# Designing a minibinder against CyaY

The target is CyaY, an iron donor protein from Pseudomonadota and a bacterial relative of frataxin.

Target sequence: MSENNFDLIAENAIQAIMDKMENAEGAEDMELDLINGVLQAGFEDGSKIIINKQSPARQIWLASPLGPAHFSFDAESQSWRDDRSGEVLERVLERAMSQKLGTTIRLD

The site is a face of its β-sheet with the adjoining loops. It includes hydrophobic residues such as V38, I50, W61 and P68, and polar or charged ones such as Q40, K48, H70 and R84.

The starting minibinder has 85 residues: NNKPLKGLSPEERKEEIGKQFYEVLLEAVEGKNYEIANFIMGLMFELEDGKLTKEILKKRIKKLPKAVRKANKKLIKKLLEIMEE

Predicted complex (target, then binder):
């Protein structure tokens, strides 16, 4: 047992998040790129949501106009949770996207 | 044009510095300078936690690889200027 699989789990999570964002209803004006492990969602006003893994911290990091956040994997729930609030990453991301796009965004 | 920091409460000051760091982060990402972008995000967390001073910022800059510091002199100068009082 016990290979360090943080990198694998985090990379898979970021790809799954990108797929959900690409398919999100109402997000047609958002530009998505995943370059060198950095996921970028760009909006018409030049702002971005930026998501990447940080292996030394075992975290996923998010920066958005709403501020920075960092998430740790919770194996029990199989979800990435904000280390301060306990919020699931997808819900935090929905809020940031909804603010920029002016409509309620869901990431199922 | 950045909001002046003088006269702000400690919490207002932190919020304004964070906004200005975010703008430098956008510049770094636009230029595809991802190592400096990750560095800036780390600073934003330390700032949010009330742990970032200009002296600590200088220490963090010294730990960057020399090549990263040389390639990003303009962005690093902006970060230092934001922390001026």
């Amino acid at each position: 047992m016990s290979e360090n699989n943080f990198d694998l789990i985090a990379e898979n999570a970021i790809q799954a998040i990108m797929d959900k964002m690409e398919n999100a209803e109402g997000a047609e004006d958002m530009e998505l790129d995943l370059i060198n492990g950095v996921l970028q969602a760009g909006f018409e006003d030049g702002s971005k949501i930026i998501i990447n893994k940080q292996s030394p911290a075992r975290q996923i990091w998010l920066a958005s106009p709403l501020g920075p956040a960092h998430f740790s994997f919770d194996a029990e729930s199989q979800s990435w949770r904000d280390d301060r609030s306990g919020e699931v990453l997808e819900r935090v991301l929905e809020r940031a996207m909804s603010q920029k796009l002016g409509t309620t965004i869901r990431l199922d | 044009n950045n909001k002046p920091l003088k006269g702000l409460s400690p919490e207002e000051r932190k919020e304004e510095i964070g906004k200005q760091f975010y703008e430098v982060l956008l510049e770094a990402v636009e230029g595809k300078n991802y190592e400096i972008a990750n560095f800036i995000m780390g600073l934003m967390f330390e700032l949010e936690d009330g742990k970032l001073t200009k002296e600590i910022l200088k220490k963090r800059i010294k730990k960057l690889p020399k090549a990263v510091r040389k390639a990003n002199k303009k962005l690093i100068k902006k970060l230092l200027e934001i922390m001026e009082e």

Its helix 1 meets the target through Y22, L25, L26 and V29, and its helix 2 through Y34, N38, M41, M44 and F45. All structures and outcomes here come from computation, not experiment. Each trial makes two swaps in the baseline, the best design so far, so explanations involving a single swap are inferences.

## Trial 1: Y34E and E48L

On helix 2, Y34 rests on target V38 and hydrogen-bonds to Q40, while E48 grazes target P68 and R84. The pair is a predicted loss for binding. L48 settles against target R84, but E34 only brushes target N36 and V38. Replacing a ring with a charge beside valine probably costs hydrophobic contact.

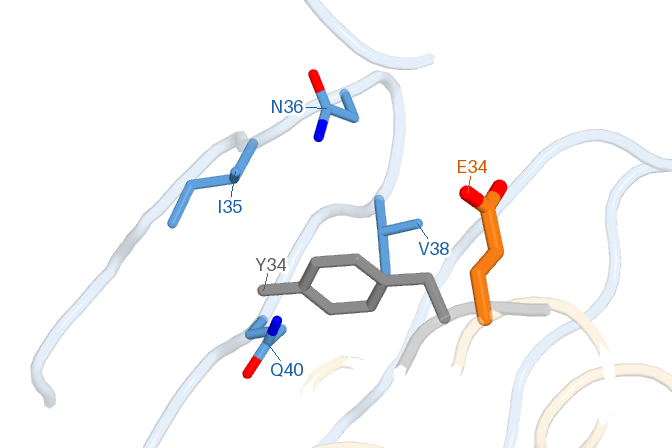
Y34E near target I35, N36, V38 and Q40, with the old side chain gray, the new one orange and target residues blue. The close-ups each come from a single predicted structure, whose polar contacts are dashed; the text counts only contacts that most of the models share.

## Trial 2: L25F and L26A

These helix 1 leucines lie against target I50 and K48, respectively. Think of the swaps as a large downgrade to predicted binding. F25 reaches target A63 as well as I50, but A26 loses target K48 and only skims I50. The added ring may crowd the interface or fail to compensate for the shortened neighbor.

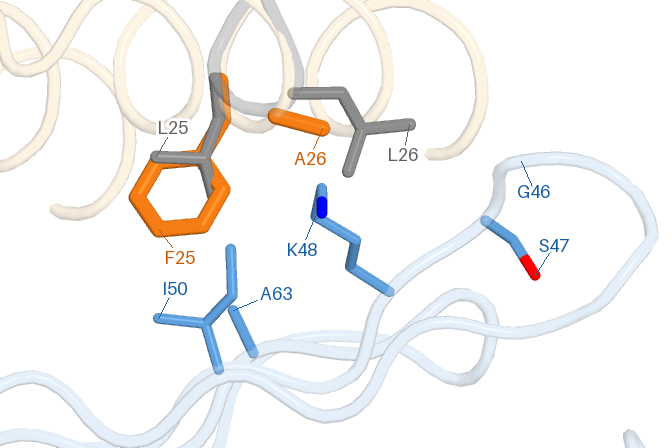
L25F and L26A beside target K48, I50 and A63.

## Trial 3: Y34H and M44F

Y34 contacts target V38 and Q40, while M44, farther along helix 2, covers target P68. With both swaps included, the binder is expected to fall far below the baseline. No reliable bound arrangement emerges, so contacts cannot explain the result.

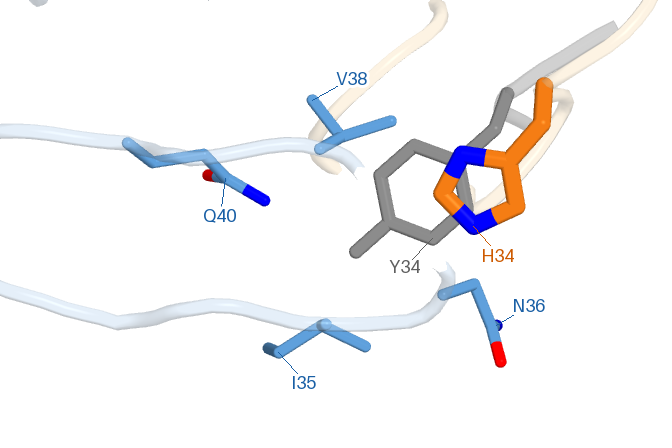
Y34H near target I35, N36, V38 and Q40.

## Trial 4: M41I and E48N

M41 spans target W61, L62 and A63, whereas E48 hardly reaches target P68 and R84. The combination is a large loss for modelled binding. N48 meets target P68, but I41 retains only target W61. Branched isoleucine probably cannot follow methionine's long, flexible path across the sheet.

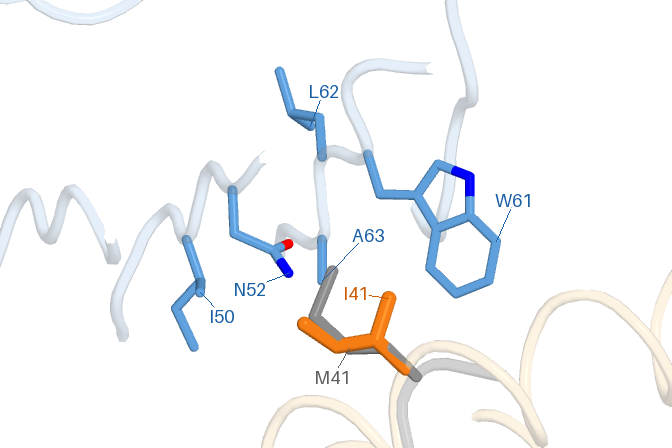
M41I beside target W61, L62 and A63.

## Trial 5: L26P and K32R

L26 leans on target K48, and K32, in a binder loop, grazes target I35. Think of this pair as a predicted downgrade. P26 keeps target K48, R32 rests on target I35, and binder Y22 gains target A63. These contacts do not explain the decline, though proline may disturb helix 1 by removing a backbone hydrogen-bond donor.

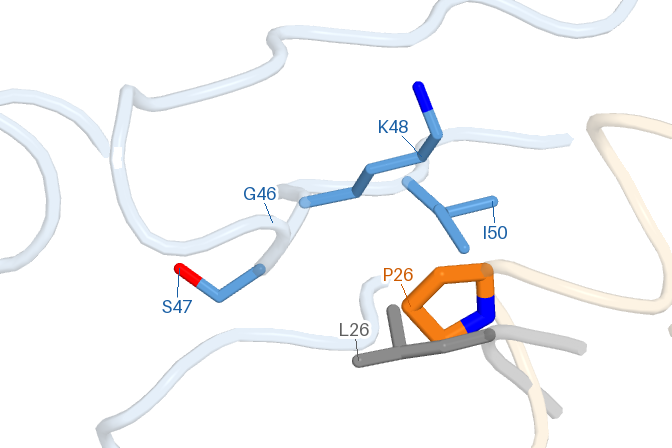
L26P near target G46, S47, K48 and I50.

## Trial 6: Y34R and M41L

Y34 engages target V38 and Q40, and M41 lies across target W61, L62 and A63. As long as both swaps are present, the binder is predicted to trail the baseline badly. R34 trades tyrosine's contacts for a hydrogen bond to the backbone of target N36. L41, like isoleucine, keeps only target W61, suggesting that reach matters here as well as hydrophobicity.

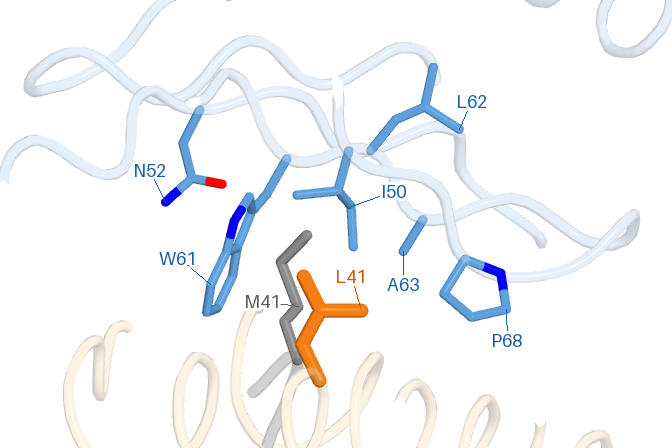
M41L beside target I50, W61, L62 and A63.

## Trial 7: E30D and N38G

E30 on helix 1 only brushes target K48, while N38 hydrogen-bonds to target N52 and Q54. The pair is a predicted gain for binding, and both swaps enter the baseline. D30 forms a salt bridge with target K48, the shorter acid perhaps placing its charge better. G38 merely skims target Q54 and W61. The lost hydrogen bonds may have been worth little, since polar groups must shed water to make them.

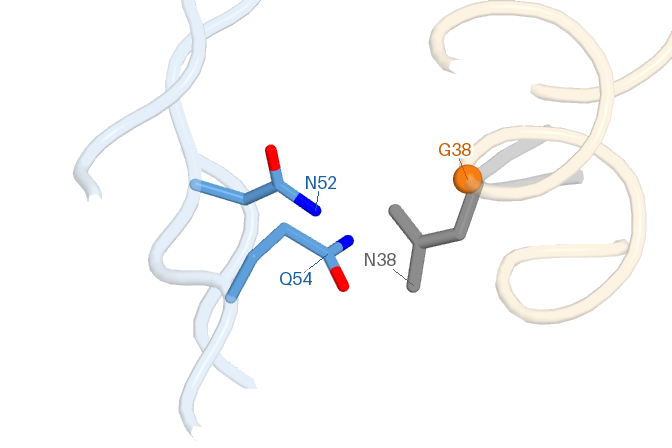
N38G beside target N52 and Q54.

## Trial 8: Y22N and E48L

Y22 hydrogen-bonds to the backbone of target K48 and lies against S64 and P65. Binder E48 now touches target P68 and forms a salt bridge with R84. Think of these swaps as a major downgrade to computed binding. The binder's placement becomes uncertain. Asparagine is probably too short to span tyrosine's contacts, and leucine cannot form a salt bridge.

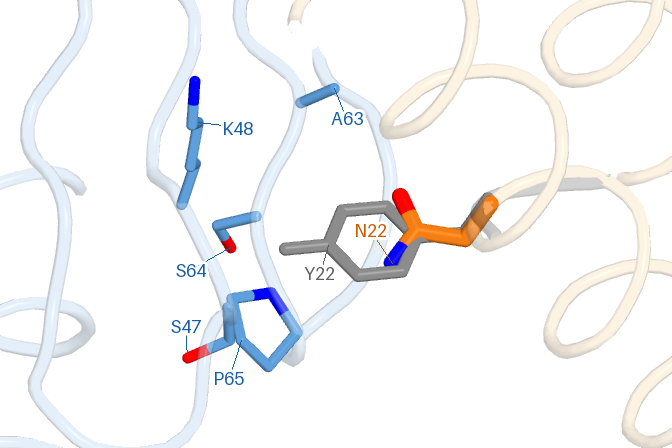
Y22N, laid onto the earlier design's pose, near target K48, S64 and P65.

## Trial 9: L25Y and D30E

L25 sits on target I50, and D30 pairs with target K48. With these swaps, the binder is expected to underperform the baseline by a wide margin. The model finds no dependable pose. As in trial 2, a ring at position 25 may be too bulky, and restoring glutamate may weaken the salt bridge.

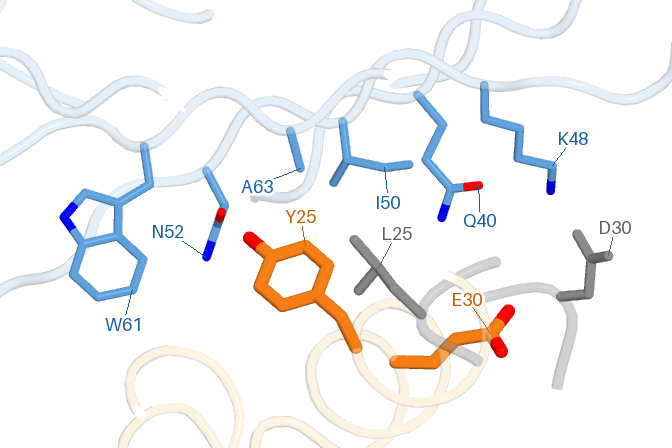
L25Y and D30E near target Q40, K48, I50 and A63.

## Trial 10: Y22R and L26F

Both original residues contact target K48, and Y22 also covers target S64 and P65. The pair is a large predicted loss for binding. Its new contacts cannot be assigned with confidence. Arginine would bring positive charge near the target lysine, while phenylalanine may not fit the space leucine occupies.

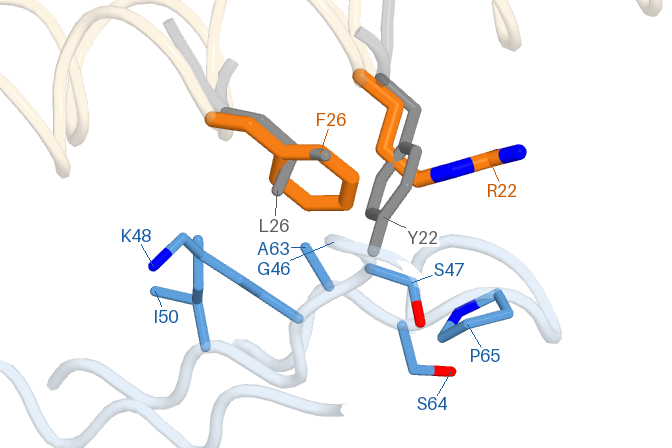
Y22R and L26F near target S47, K48, S64 and P65.

## Trial 11: G38M and F45M

G38 lightly touches target Q54 and W61, while F45 nestles among target W61, P68, A69 and H70. Think of the pair as roughly neutral for predicted binding, leaving the baseline unchanged. M38 meets target N52, M45 keeps phenylalanine's partners, and binder Y34 regains a hydrogen bond to target Q40. Position 45 apparently does not require a ring.

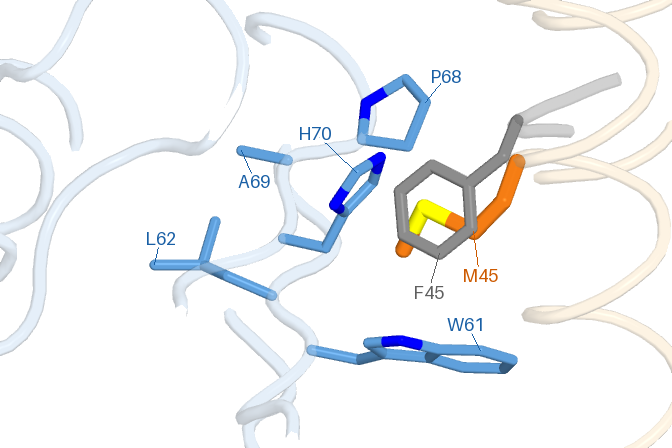
F45M among target W61, P68, A69 and H70.

## Trial 12: Y22L and L25Q

Y22 links the target's K48 backbone with S64 and P65, and L25 covers target I50. As long as both swaps are included, predicted binding falls far short of the baseline. The complex has no trustworthy pose. Leucine lacks tyrosine's hydroxyl, and glutamine offers a polar group to a hydrophobic partner, so either could loosen helix 1 from the sheet.

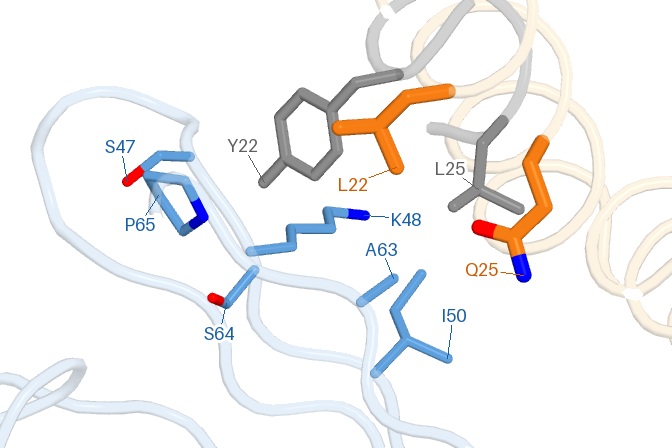
Y22L and L25Q near target K48, I50, S64 and P65.

## Trial 13: Y34F and K59E

In this baseline, Y34 rests on target I35, N36 and V38 without a hydrogen bond to Q40. K59, on helix 3, has no lasting target contact. The pair is a gain for modelled binding and is carried forward. F34 keeps the same partners and E59 gains none, so contacts do not explain the improvement. Shedding an unused hydroxyl or changing the binder's charge might contribute.

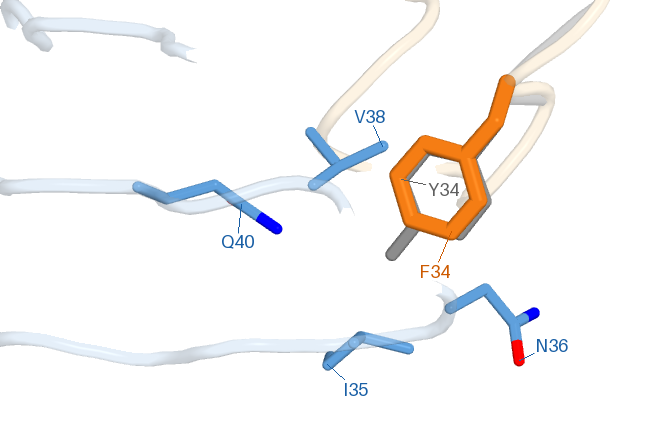
Y34F beside target I35, N36, V38 and Q40.

## Trial 14: V29N and F34W

V29 touches target Q40 and I50, and F34 covers target I35, N36 and V38. Think of these swaps as a downgrade to predicted binding. N29 hydrogen-bonds to target Q40 and keeps I50, while W34 loses target I35. The larger ring may fit less well, or the amide may be costly to bury beside isoleucine.

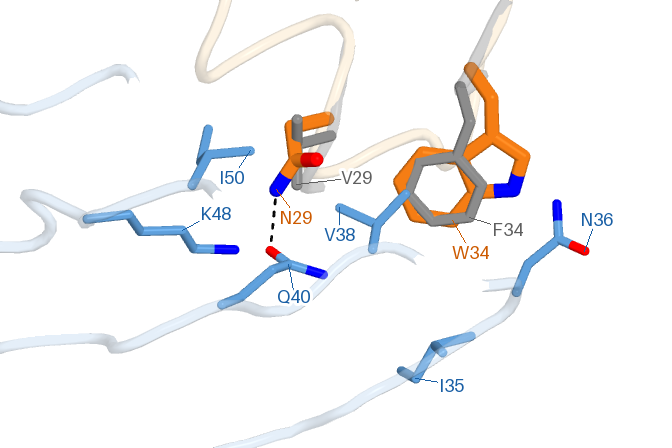
V29N and F34W near target I35, V38, Q40 and I50.

## Trial 15: F34M and F45D

F34 lies on target I35, N36 and V38, and F45 on target W61, P68, A69 and H70. With both rings replaced, the binder is expected to lag far behind the baseline. M34 loses target N36, though binder M41 gains target I50. D45 hydrogen-bonds to target H70 and forms a salt bridge with R84, but leaves W61, P68 and A69. Those polar bonds probably cannot repay the lost hydrophobic contact.

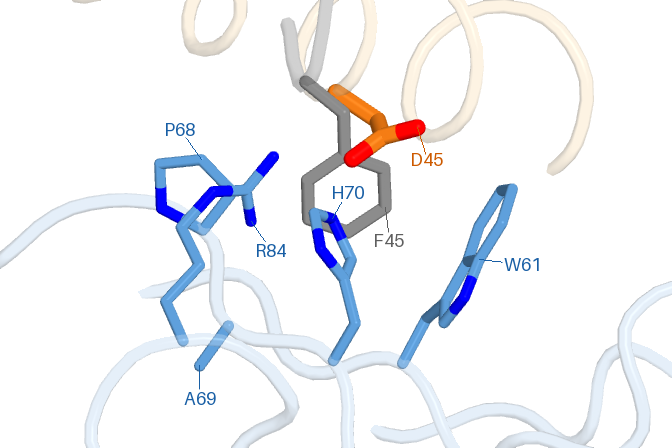
F45D among target W61, P68, H70 and R84.

## Trial 16: V24I and F45L

V24 on helix 1 makes no consistent target contact, while F45 touches target W61, P68, A69 and H70. The pair is a predicted gain for binding and joins the baseline. L45 keeps those partners, its backbone hydrogen-bonds to target R84, and binder M41 gains target I50. Leucine may let helix 2 seat more closely. I24 stays off the interface, although it could help indirectly.

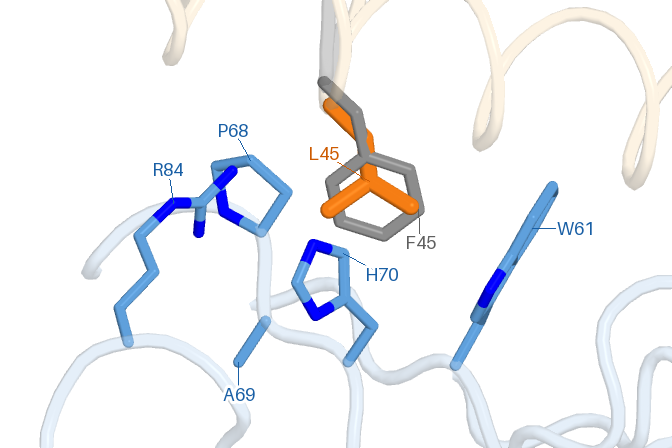
F45L among target W61, P68, A69, H70 and R84.

## Trial 17: E48Y and D49F

On helix 2, E48 lies against target P68 and R84, and D49 forms a salt bridge with that arginine. Think of the pair as about neutral for computed binding, with neither swap retained. Y48 keeps target P68. F49 contacts target P68, H70 and R84, and its backbone hydrogen-bonds to R84. New packing seems to balance the lost charge pairing.

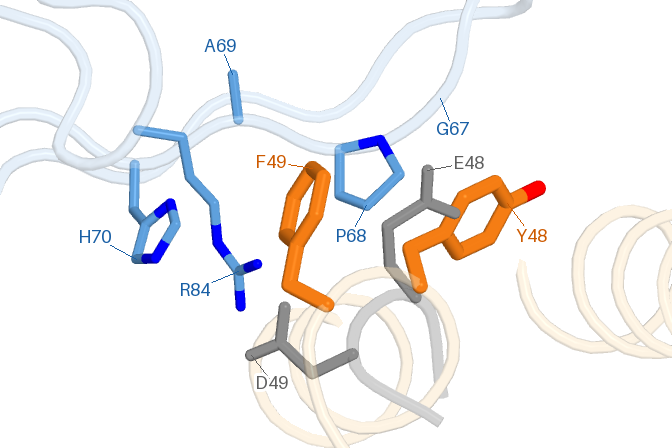
E48Y and D49F near target P68, H70 and R84.

## Trial 18: L26Q and L45V

L26 rests on target K48, while L45 covers target W61, P68, A69 and H70 and bonds to R84. With these swaps included, the binder is predicted to do far worse than the baseline. Q26 touches target S47 and hydrogen-bonds to the K48 backbone, but V45 retains only target W61 and H70. Target A63 loses binder M41 and gains Y22, while binder V29 picks up target K48. Valine is probably too short to fill its patch.

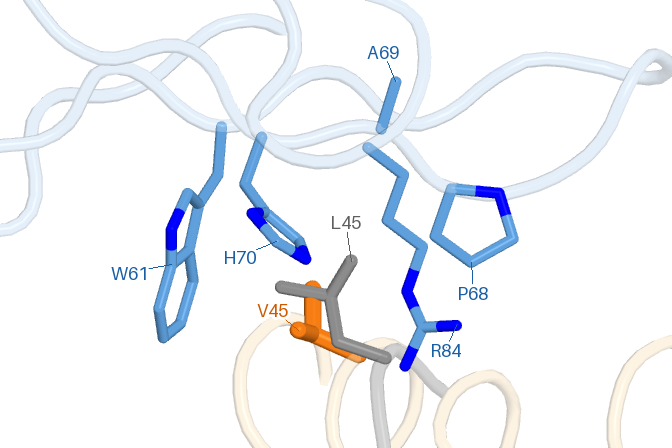
L45V among target W61, P68, A69, H70 and R84.

## Trial 19: L26F and E48I

L26 contacts target K48, and binder E48 contacts target P68 and R84. The combination is a large loss for predicted binding. No convincing pose remains to explain it. L26F also accompanies an uncertain pose in trial 10, which suggests poor room for a ring, though neither trial isolates it.

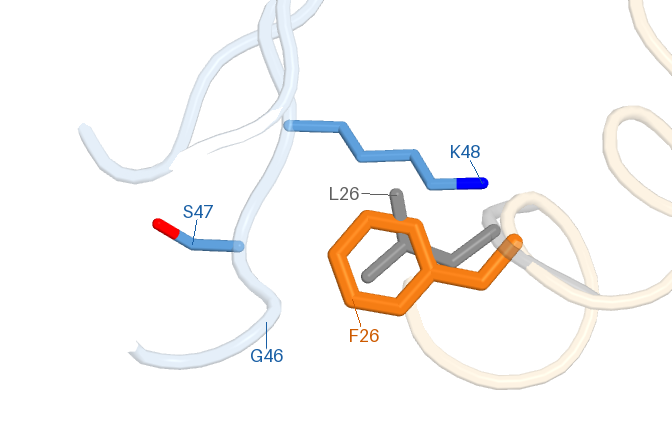
L26F beside target G46, S47 and K48.

## The final design

The best design comes from trial 16. It carries V24I, E30D, Y34F, N38G, F45L and K59E, and is predicted to bind far better than the start, with a confidently modelled interface.

Final sequence: NNKPLKGLSPEERKEEIGKQFYEILLEAVDGKNFEIAGFIMGLMLELEDGKLTKEILKERIKKLPKAVRKANKKLIKKLLEIMEE

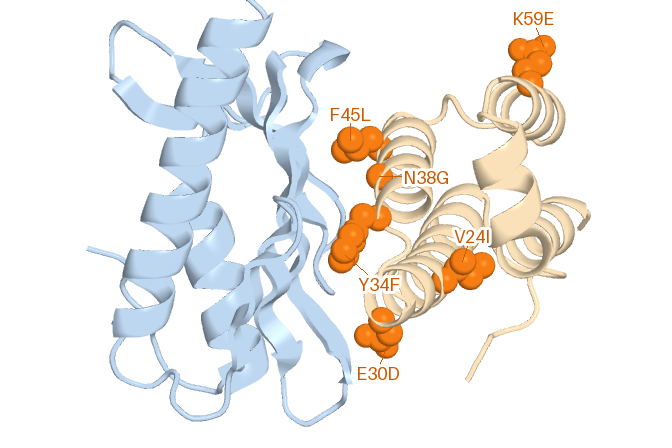
The final complex, with the target pale blue, the binder pale orange and side chains that differ from the start as orange spheres.

## What CyaY wants from a binder

On helix 1, the predictions favor surrounding target K48 with Y22 at its backbone, L26 alongside it and D30 at its charge. They also favor keeping the aliphatic L25 and V29 near target I50.

On helix 2, they favor phenylalanine at 34 over target I35, N36 and V38, and flexible methionine at 41 across target I50, W61, L62 and A63. M44 covers target P68. Position 45 suits a hydrophobic side chain long enough to reach target W61, P68, A69 and H70, with leucine in the best design. Position 38 appears not to need hydrogen bonds, and positions 48 and 49 accept either two acids or the tested aromatic pair near target R84.

The predictions argue against replacing Y22 or L26, putting rings at 25, branching the side chain at 41, placing charge at 34 or 45, or shrinking 45 to valine. Each caution rests on paired swaps, but together they favor preserving hydrophobic coverage of the sheet over trading it for new polar bonds.